Q: The target is a PTS EIIA type-1 domain-containing protein from Erysipelotrichaceae.

Target sequence: MFKLFKKEKSQNVYSPMNGKYVALENVKDEVFASKMMGDGFAIEPDELKIFAPLNGKVSMVAKTKHAIGITTNDGIELLIHFGLDTVALNGEGMNVLVNEGDEVVRGMQLMEGDANFLKQKQIDVTTMVILMSESKISKRLETDKNVSIDDVIMVCDKK

Starting minibinder: QQEESAREEAVRQFEILAEKITRFFKELRDSHSDKENKKVFDRIFAQVLRRVRKKRAKLLRRLR

A model of the two together, with the target as the first chain:
Amino acid sequence: MFKLFKKEKSQNVYSPMNGKYVALENVKDEVFASKMMGDGFAIEPDELKIFAPLNGKVSMVAKTKHAIGITTNDGIELLIHFGLDTVALNGEGMNVLVNEGDEVVRGMQLMEGDANFLKQKQIDVTTMVILMSESKISKRLETDKNVSIDDVIMVCDKK
Amino acid sequence: QQEESAREEAVRQFEILAEKITRFFKELRDSHSDKENKKVFDRIFAQVLRRVRKKRAKLLRRLR
């Protein structure tokens, strides 16, 4: 009973990548670390593959391939931003596997990065997940540690 | 006078950050097809700008 009630009142947000959890305030880009774009978290990835952190609809794919937006039926909006300063790559080294309007389920692969290209360009591949909607984060991981795409990183209240 | 100089520096650093955030969002918007998703971008940008405006107002009140 209480599991069903809890599920209806909150949305789990899983890690989009296998890697190391990084608290958003520790990201080396003040645009994200200031949380003015929104609260959230980051991952220092082990693999350059991004997976859907929840069920939803792809609401945005940046033309330069560095960012993907996902919106849930309940109005939670996430921005997944691959790497730091990656808009400047103009789509190179990134391959998005979904289109705007696609329905996605948690764990579906959304994009991948070219590890050799990005290493050659010395790109910081730290990836941010930003809660763009005004939902509250009721629970979050608070300790830097390794995570997988099956780990819940934060829980958002649906309203 | 040390308090006034520290306040002026705090305002300057906030404005630099606010400009970086505005430029970041503009670049994200310009890197995307504006016809298919303009409404979503406009709504999100309005939320971000409201957040920035609230933080600026709070900073200015604390420095007065």
């Amino acid at each position: 009973m209480f599991k069903l009630f809890k599920k209806e009142k909150s949305q789990n947000v899983y890690s989009p990548m296998n890697g190391k959890y990084v608290a958003l305030e520790n990201v080396k880009d003040e645009v994200f670390a200031s949380k003015m774009m929104g609260d959230g978290f980051a991952i220092e990835p082990d693999e350059l593959k991004i997976f859907a952190p929840l069920n939803g609809k792809v609401s945005m794919v940046a033309k330069t391939k560095h960012a993907i937006g996902i919106t849930t039926n309940d109005g939670i909006e996430l921005l997944i931003h691959f790497g730091l300063d990656t808009v400047a790559l103009n789509g190179e080294g990134m391959n998005v596997l979904v289109n705007e309007g696609d329905e996605v389920v948690r764990g579906m692969q959304l994009m991948e990065g070219d590890a050799n290209f990005l290493k050659q360009k010395q790109i910081d591949v730290t990836t941010m997940v930003i809660l763009m909607s005004e939902s509250k984060i009721s629970k979050r991981l608070e300790t830097d540690k390794n995570v997988s795409i099956d780990d819940v990183i934060m829980v958002c209240d649906k309203k | 006078q040390q308090e006034e100089s520290a306040r002026e520096e705090a305002v300057r650093q906030f404005e630099i950050l606010a400009e970086k955030i505005t430029r970041f969002f503009k670049e994200l918007r310009d890197s995307h097809s504006d016809k298919e998703n303009k409404k979503v971008f406009d709504r999100i940008f309005a939320q971000v700008l409201r957040r920035v405006r609230k933080k600026r107002a709070k900073l200015l009140r604390r420095l007065r």

A: All structures and outcomes here are computed, from predicted complexes scored at the interface, and none is measured.

Q: What does I21→Y do in the binder's first helix?

A: It ranks lower than the starting design. Neither version has a reliably predicted placement on the target, so contacts cannot explain the drop.

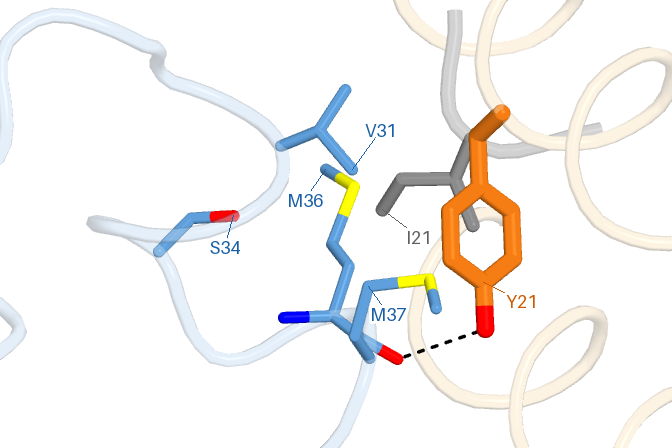
I21→Y near target V31, M36 and M37, with the old side chain gray, the new one orange and target residues blue. Dashes in these pictures mark polar contacts in a single prediction; a bond that most other predictions lack is treated as absent in the text.

Q: And N37→T, in the second helix?

A: It is predicted to be neutral. T37 lies against target M60 and E100 and hydrogen-bonds to E100, but the starting design, whose own placement is uncertain, remains the running best.

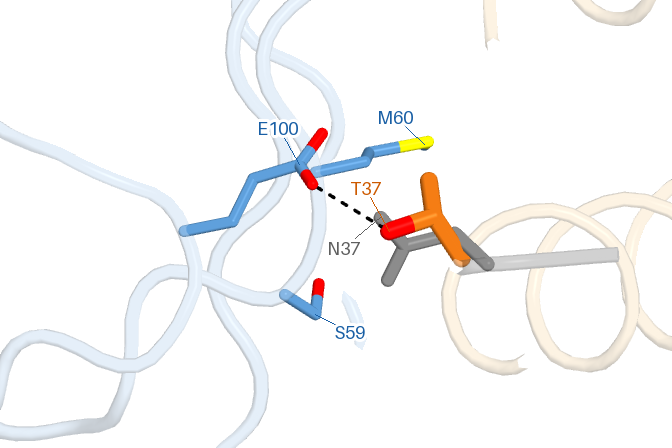
N37→T with target S59, M60 and E100.

Q: What about Q47→V, further along that helix?

A: The ranking hardly moves, so it is not kept. With either side chain, the model is unsure where the binder sits.

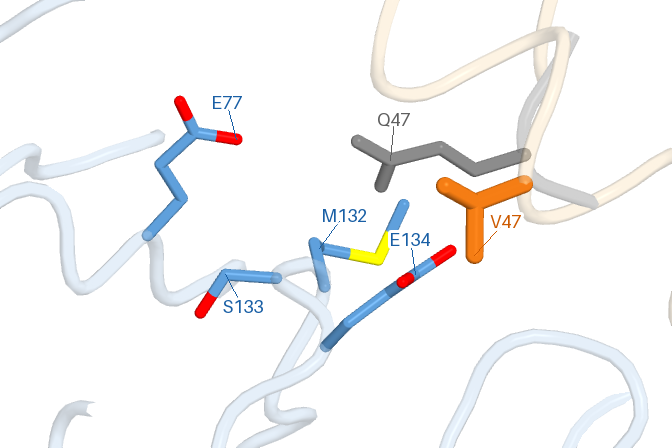
Q47→V with target E77, M132, S133 and E134.

Q: How does H32→A fare in the loop between the helices?

A: It is superior by the score and becomes the running best. The binder now has a credible placement, with A32 just grazing target S59, M60 and E100. A small side chain may let the loop approach more closely.

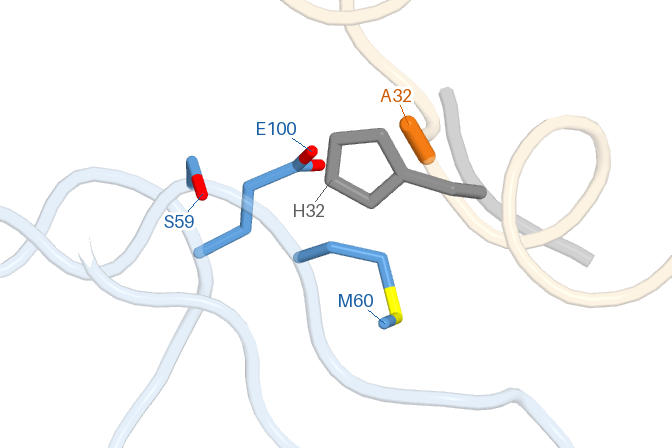
H32→A near target S59, M60 and E100, with the old binder superimposed on the new pose.

Q: What happens with I21→R?

A: It ranks far lower, and the placement becomes uncertain. I21 rests against target V31, M36 and M37, a hydrophobic patch that probably suits a compact nonpolar residue better than charged arginine or the bulky tyrosine tried earlier.

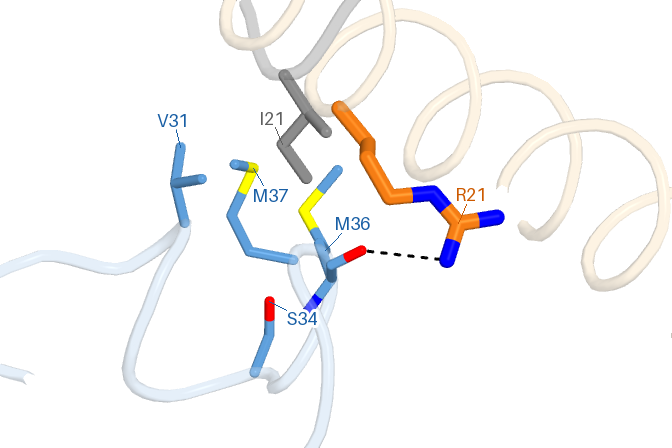
I21→R with target V31, S34, M36 and M37.

Q: And L17→F/N37→R?

A: This is a poorer predicted binder, with no dependable pose. L17 sat against target E30, V31 and M36, while N37 hydrogen-bonded to target E100 and the S59 backbone. Either larger replacement could disturb that fit.

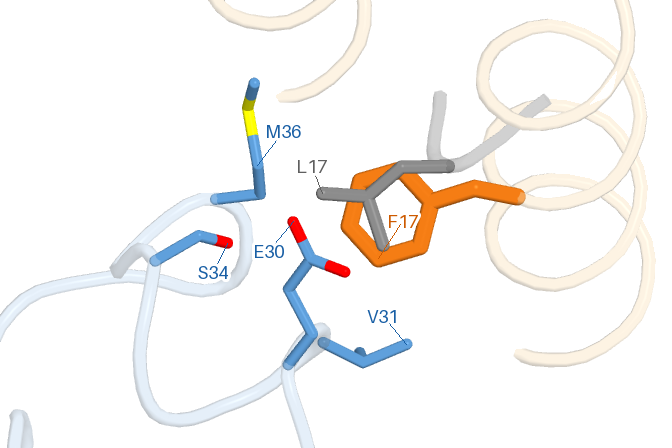
L17→F with target E30, V31, S34 and M36.

Q: What of L17→Y/F24→V?

A: The pair is inferior by the score and cannot be placed reliably. It alters both the leucine beside target M36 and a ring touching target V31, F32, M37 and H81. Both aromatics at 17 have come with a decline, though neither was tried alone.

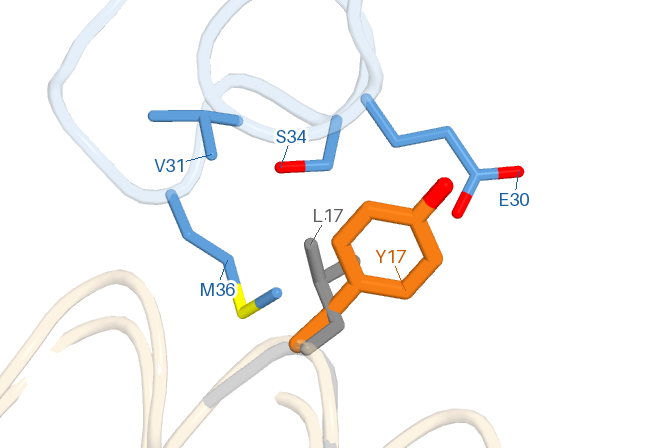
L17→Y near target E30, V31, S34 and M36, with the variant superimposed on the earlier design's pose.

Q: What does R43→K do in the second helix?

A: It ranks far higher and is carried forward. R43 formed a salt bridge with target E77, whereas K43 has no persistent partner. Elsewhere, binder F24 gains contact with target L79, A32 settles against target M60, and the D34 backbone hydrogen-bonds to target E100. Giving up the bridge may let the binder seat better, though the local contacts alone do not explain the gain.

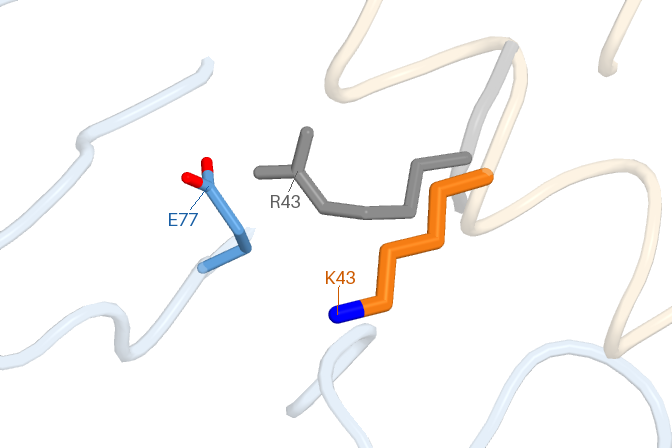
R43→K with target E77.

Q: How about F24→W/S33→P/Q47→M/K55→L?

A: It is far less likely to bind, by the model, and has no clear placement. F24 touched target M37, L79 and H81, Q47 touched target E134, and K55 touched target M36. S33 hydrogen-bonded to target E100 through side chain and backbone, and proline has neither a hydroxyl nor a backbone NH. That is a plausible cost, but no substitution is isolated.

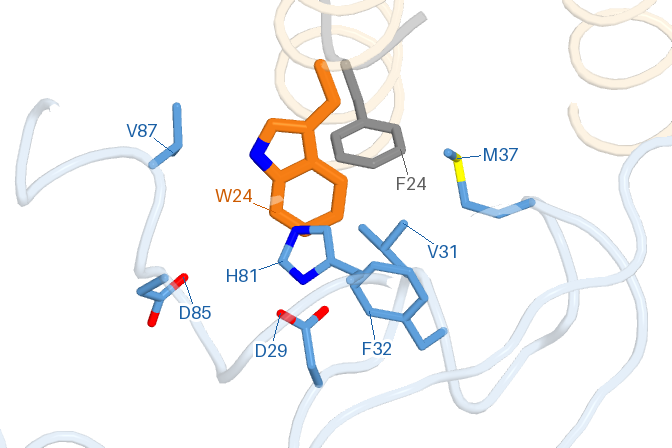
F24→W with target D29, V31, F32, M37, H81, D85 and V87.

Q: And Q47→N/R51→F?

A: Together they are predicted to be strongly deleterious, leaving the pose uncertain. R51 lay against target M36 and hydrogen-bonded to its backbone, which a phenylalanine side chain cannot do. The shorter N47 might also fall short of target E134.

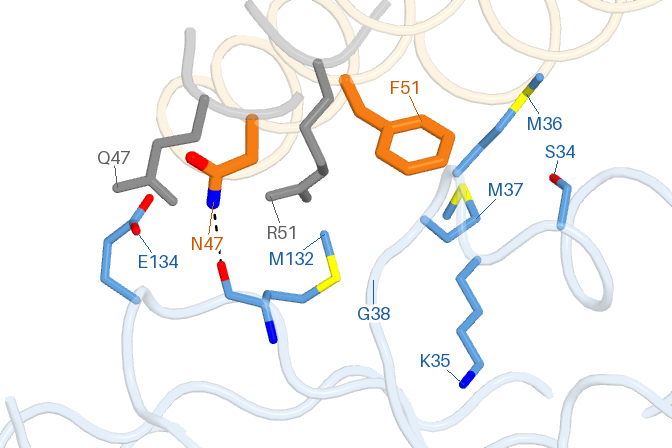
Q47→N/R51→F with target S34, M36, M37, M132 and E134.

Q: What comes of A32→S/F41→W?

A: It ranks lower. F41 touched target S59, M60 and M132; W41 hydrogen-bonds to S59 and extends the packing to target G69 and L79. S32 trades contact with M60 for a hydrogen bond to target E100. However, binder S31 loses M60, N37 loses its bond to the S59 backbone, and acidic D34 comes close to E100. These shifts around the loop may outweigh the additions.

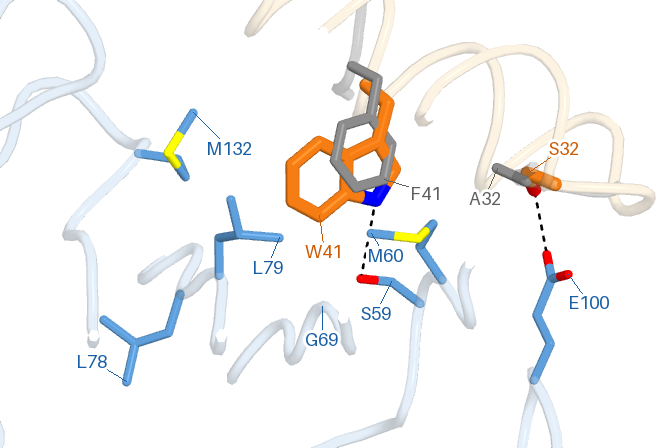
A32→S/F41→W with target S59, M60, G69, L79, E100 and M132.

Q: And V40→L/F41→W?

A: This is a better predicted binder and the new running best. W41 again hydrogen-bonds to target S59 and covers M60, G69 and L79, its indole offering both a donor and a broad nonpolar face. L40 keeps valine's contact with target E77 and also reaches T71. Binder N37 gains packing against target E100, while A32 leaves M60. Since W41 appears in both trials, the difference points to S32 hurting, L40 helping, or both.

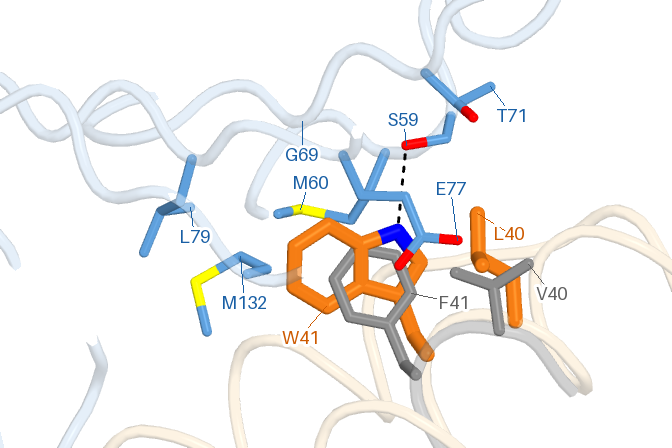
V40→L/F41→W with target S59, M60, G69, T71, E77 and L79.

Q: What about L28→F/K55→R, one in each helix?

A: The pair ranks higher and is kept. L28 touched target M60 and L79, and the larger F28 adds A62 and A67, apparently filling this hydrophobic surface more fully. R55 keeps lysine's contact with target M36 and adds a hydrogen bond to the target's S34 backbone. Binder E27 gains a bond to the backbone of target T64, and F24 shifts from target L79 and H81 to V31 and V87. Either substitution could be responsible.

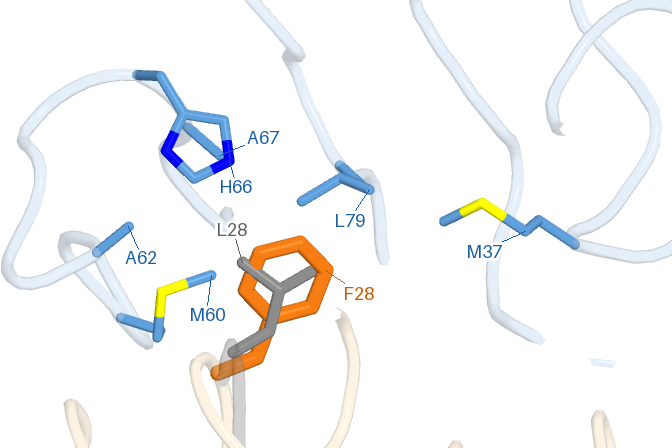
L28→F with target M37, M60, A62, A67 and L79.

Q: How does I21→S/E27→D/F28→D/R51→M do?

A: It is far inferior by the score, with no trustworthy placement. Serine and aspartate replace the hydrophobic side chains against target M36 and M37 and against M60 and L79. The shorter D27 may miss target T64, and methionine cannot supply arginine's hydrogen bond to the M36 backbone. Any of these could contribute.

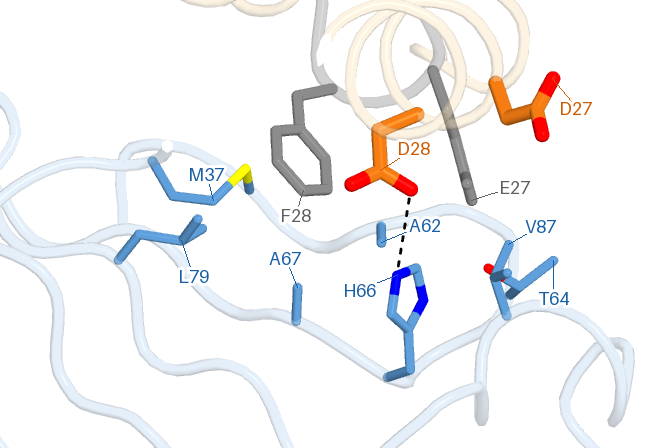
E27→D/F28→D with target A62, T64, A67 and L79.

Q: And E27→L/N37→W/W41→T/V48→Y?

A: It ranks far lower. L27 only brushes target T64, without glutamate's hydrogen bonds. T41 gives up tryptophan's packing and barely reaches target E77. W37 covers much of the vacated surface, including target M60, G69 and M132, but lacks asparagine's bonds to S59 and E100. Y48 touches target M36 where valine touched M37. Binder D34 also loses its bond to E100, and I44 and R51 lose packing. Replacing polar anchors with bulk seems a poor trade here.

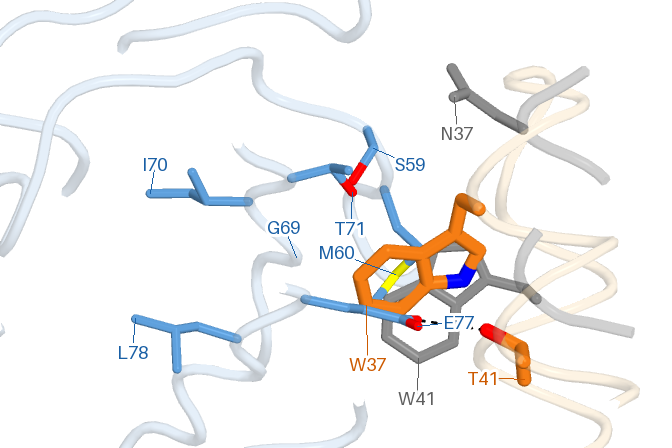
N37→W/W41→T with target S59, M60, G69, T71 and E77.

Q: What does S33→K do in the loop?

A: It is predicted to be neutral and is not adopted. The backbone hydrogen bond to target E100 survives, while serine's side-chain bond goes. Binder D34 no longer sits close to the like-charged E100, which may offset the loss.

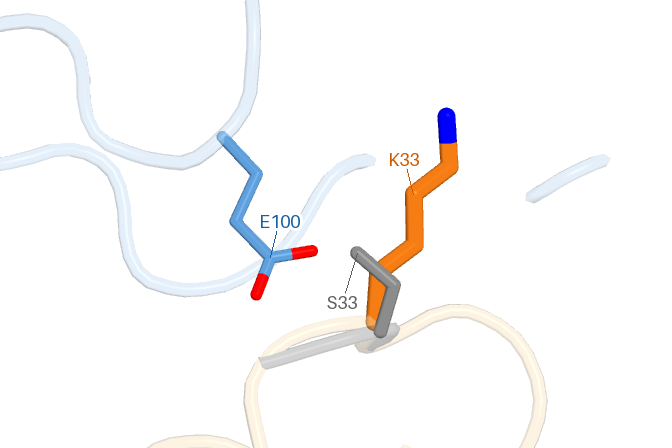
S33→K with target E100.

Q: And E27→R?

A: It is a poorer predicted binder. E27 hydrogen-bonded to both the backbone and side chain of target T64. R27 instead lies against target V87, which binder F24 no longer touches. This suggests that a hydrogen-bond acceptor able to reach T64 is useful here.

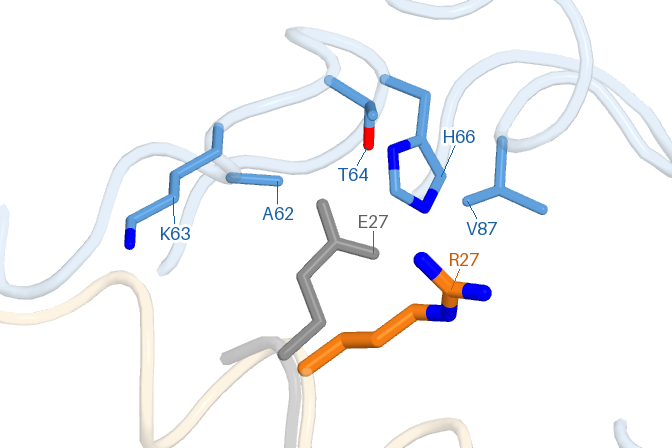
E27→R with target A62, K63, T64, H66 and V87.

Q: What about Q2→T/K20→R/F24→A/Q47→M?

A: This set is superior by the score and becomes the running best. Q47 touched only target E134, whereas M47 also lies along M132 and S133. R20 preserves lysine's salt bridges to target D29 and D85 and its contact with V31. Position 2 has no lasting contact either way. A24 gives up the ring's contacts with target V31, M37 and V87, and binder V48 loses M37, so that packing appears dispensable in this setting. M47 or R20 may help, but neither is tested alone.

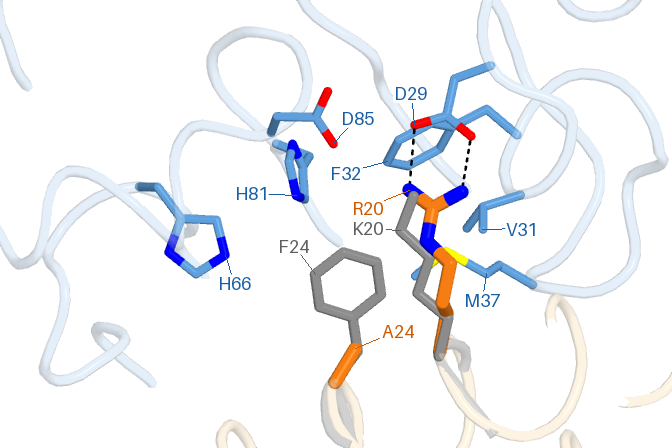
K20→R/F24→A with target D29, V31, M37 and D85.

Q: What does S33→K do on this background?

A: Again the ranking is about level, and serine stays. As before, the backbone bond to target E100 remains, while the side-chain bond and binder D34's close approach to E100 both disappear.

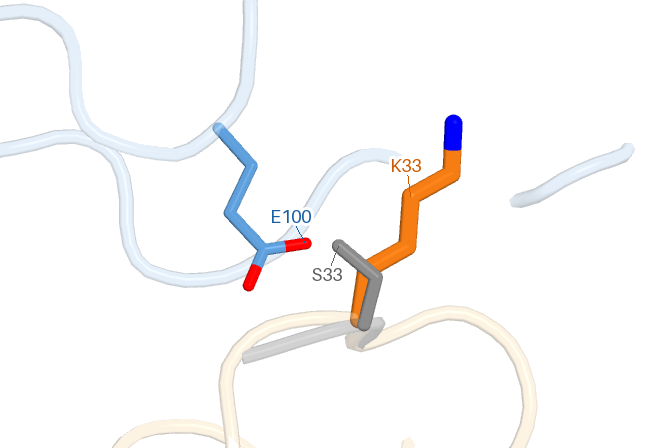
S33→K with target E100.

Q: Which design is best overall?

A: The one carrying Q2→T/K20→R/F24→A/L28→F/H32→A/V40→L/F41→W/R43→K/Q47→M/K55→R. It ranks far above the start, and its interface is confidently predicted.

Final sequence: QTEESAREEAVRQFEILAERITRAFKEFRDSASDKENKKLWDKIFAMVLRRVRKRRAKLLRRLR

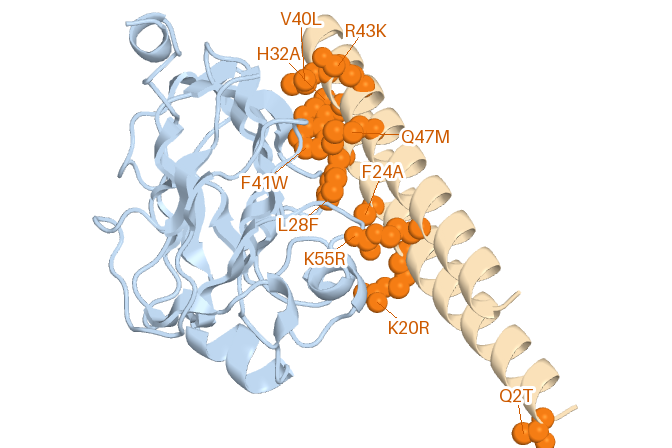
The final complex, with the target pale blue, the binder pale orange and side chains that differ from the start as orange spheres.

Q: What does this target want from a binder?

A: The predictions favor hydrophobic cover in two areas. Binder F14, L17, I21 and F25 gather around target V31, M36 and M37, with aliphatic residues preferred at 17 and 21. Aromatic F28 and W41 cover the surface around target M60 and L79, while L40, I44 and M47 extend the packing toward E77 and M132.

Polar anchors surround these areas. Binder R20 pairs with target D29 and D85, and R50 with target E134. R51 and R55 donate hydrogen bonds to the target backbone around M36, E27 engages target T64, and N37 and the backbone at 33 and 34 hold target E100. Alanine at 32 and lysine at 43 are each favored in single substitutions.

The predictions argue against arginine or tyrosine at 21, histidine at 32, and arginine at 27 or 43. Less certainly, since these changes came in groups, they disfavor aromatics at 17, proline at 33, a charge at 28, a small residue at 41, and loss of arginine at 51.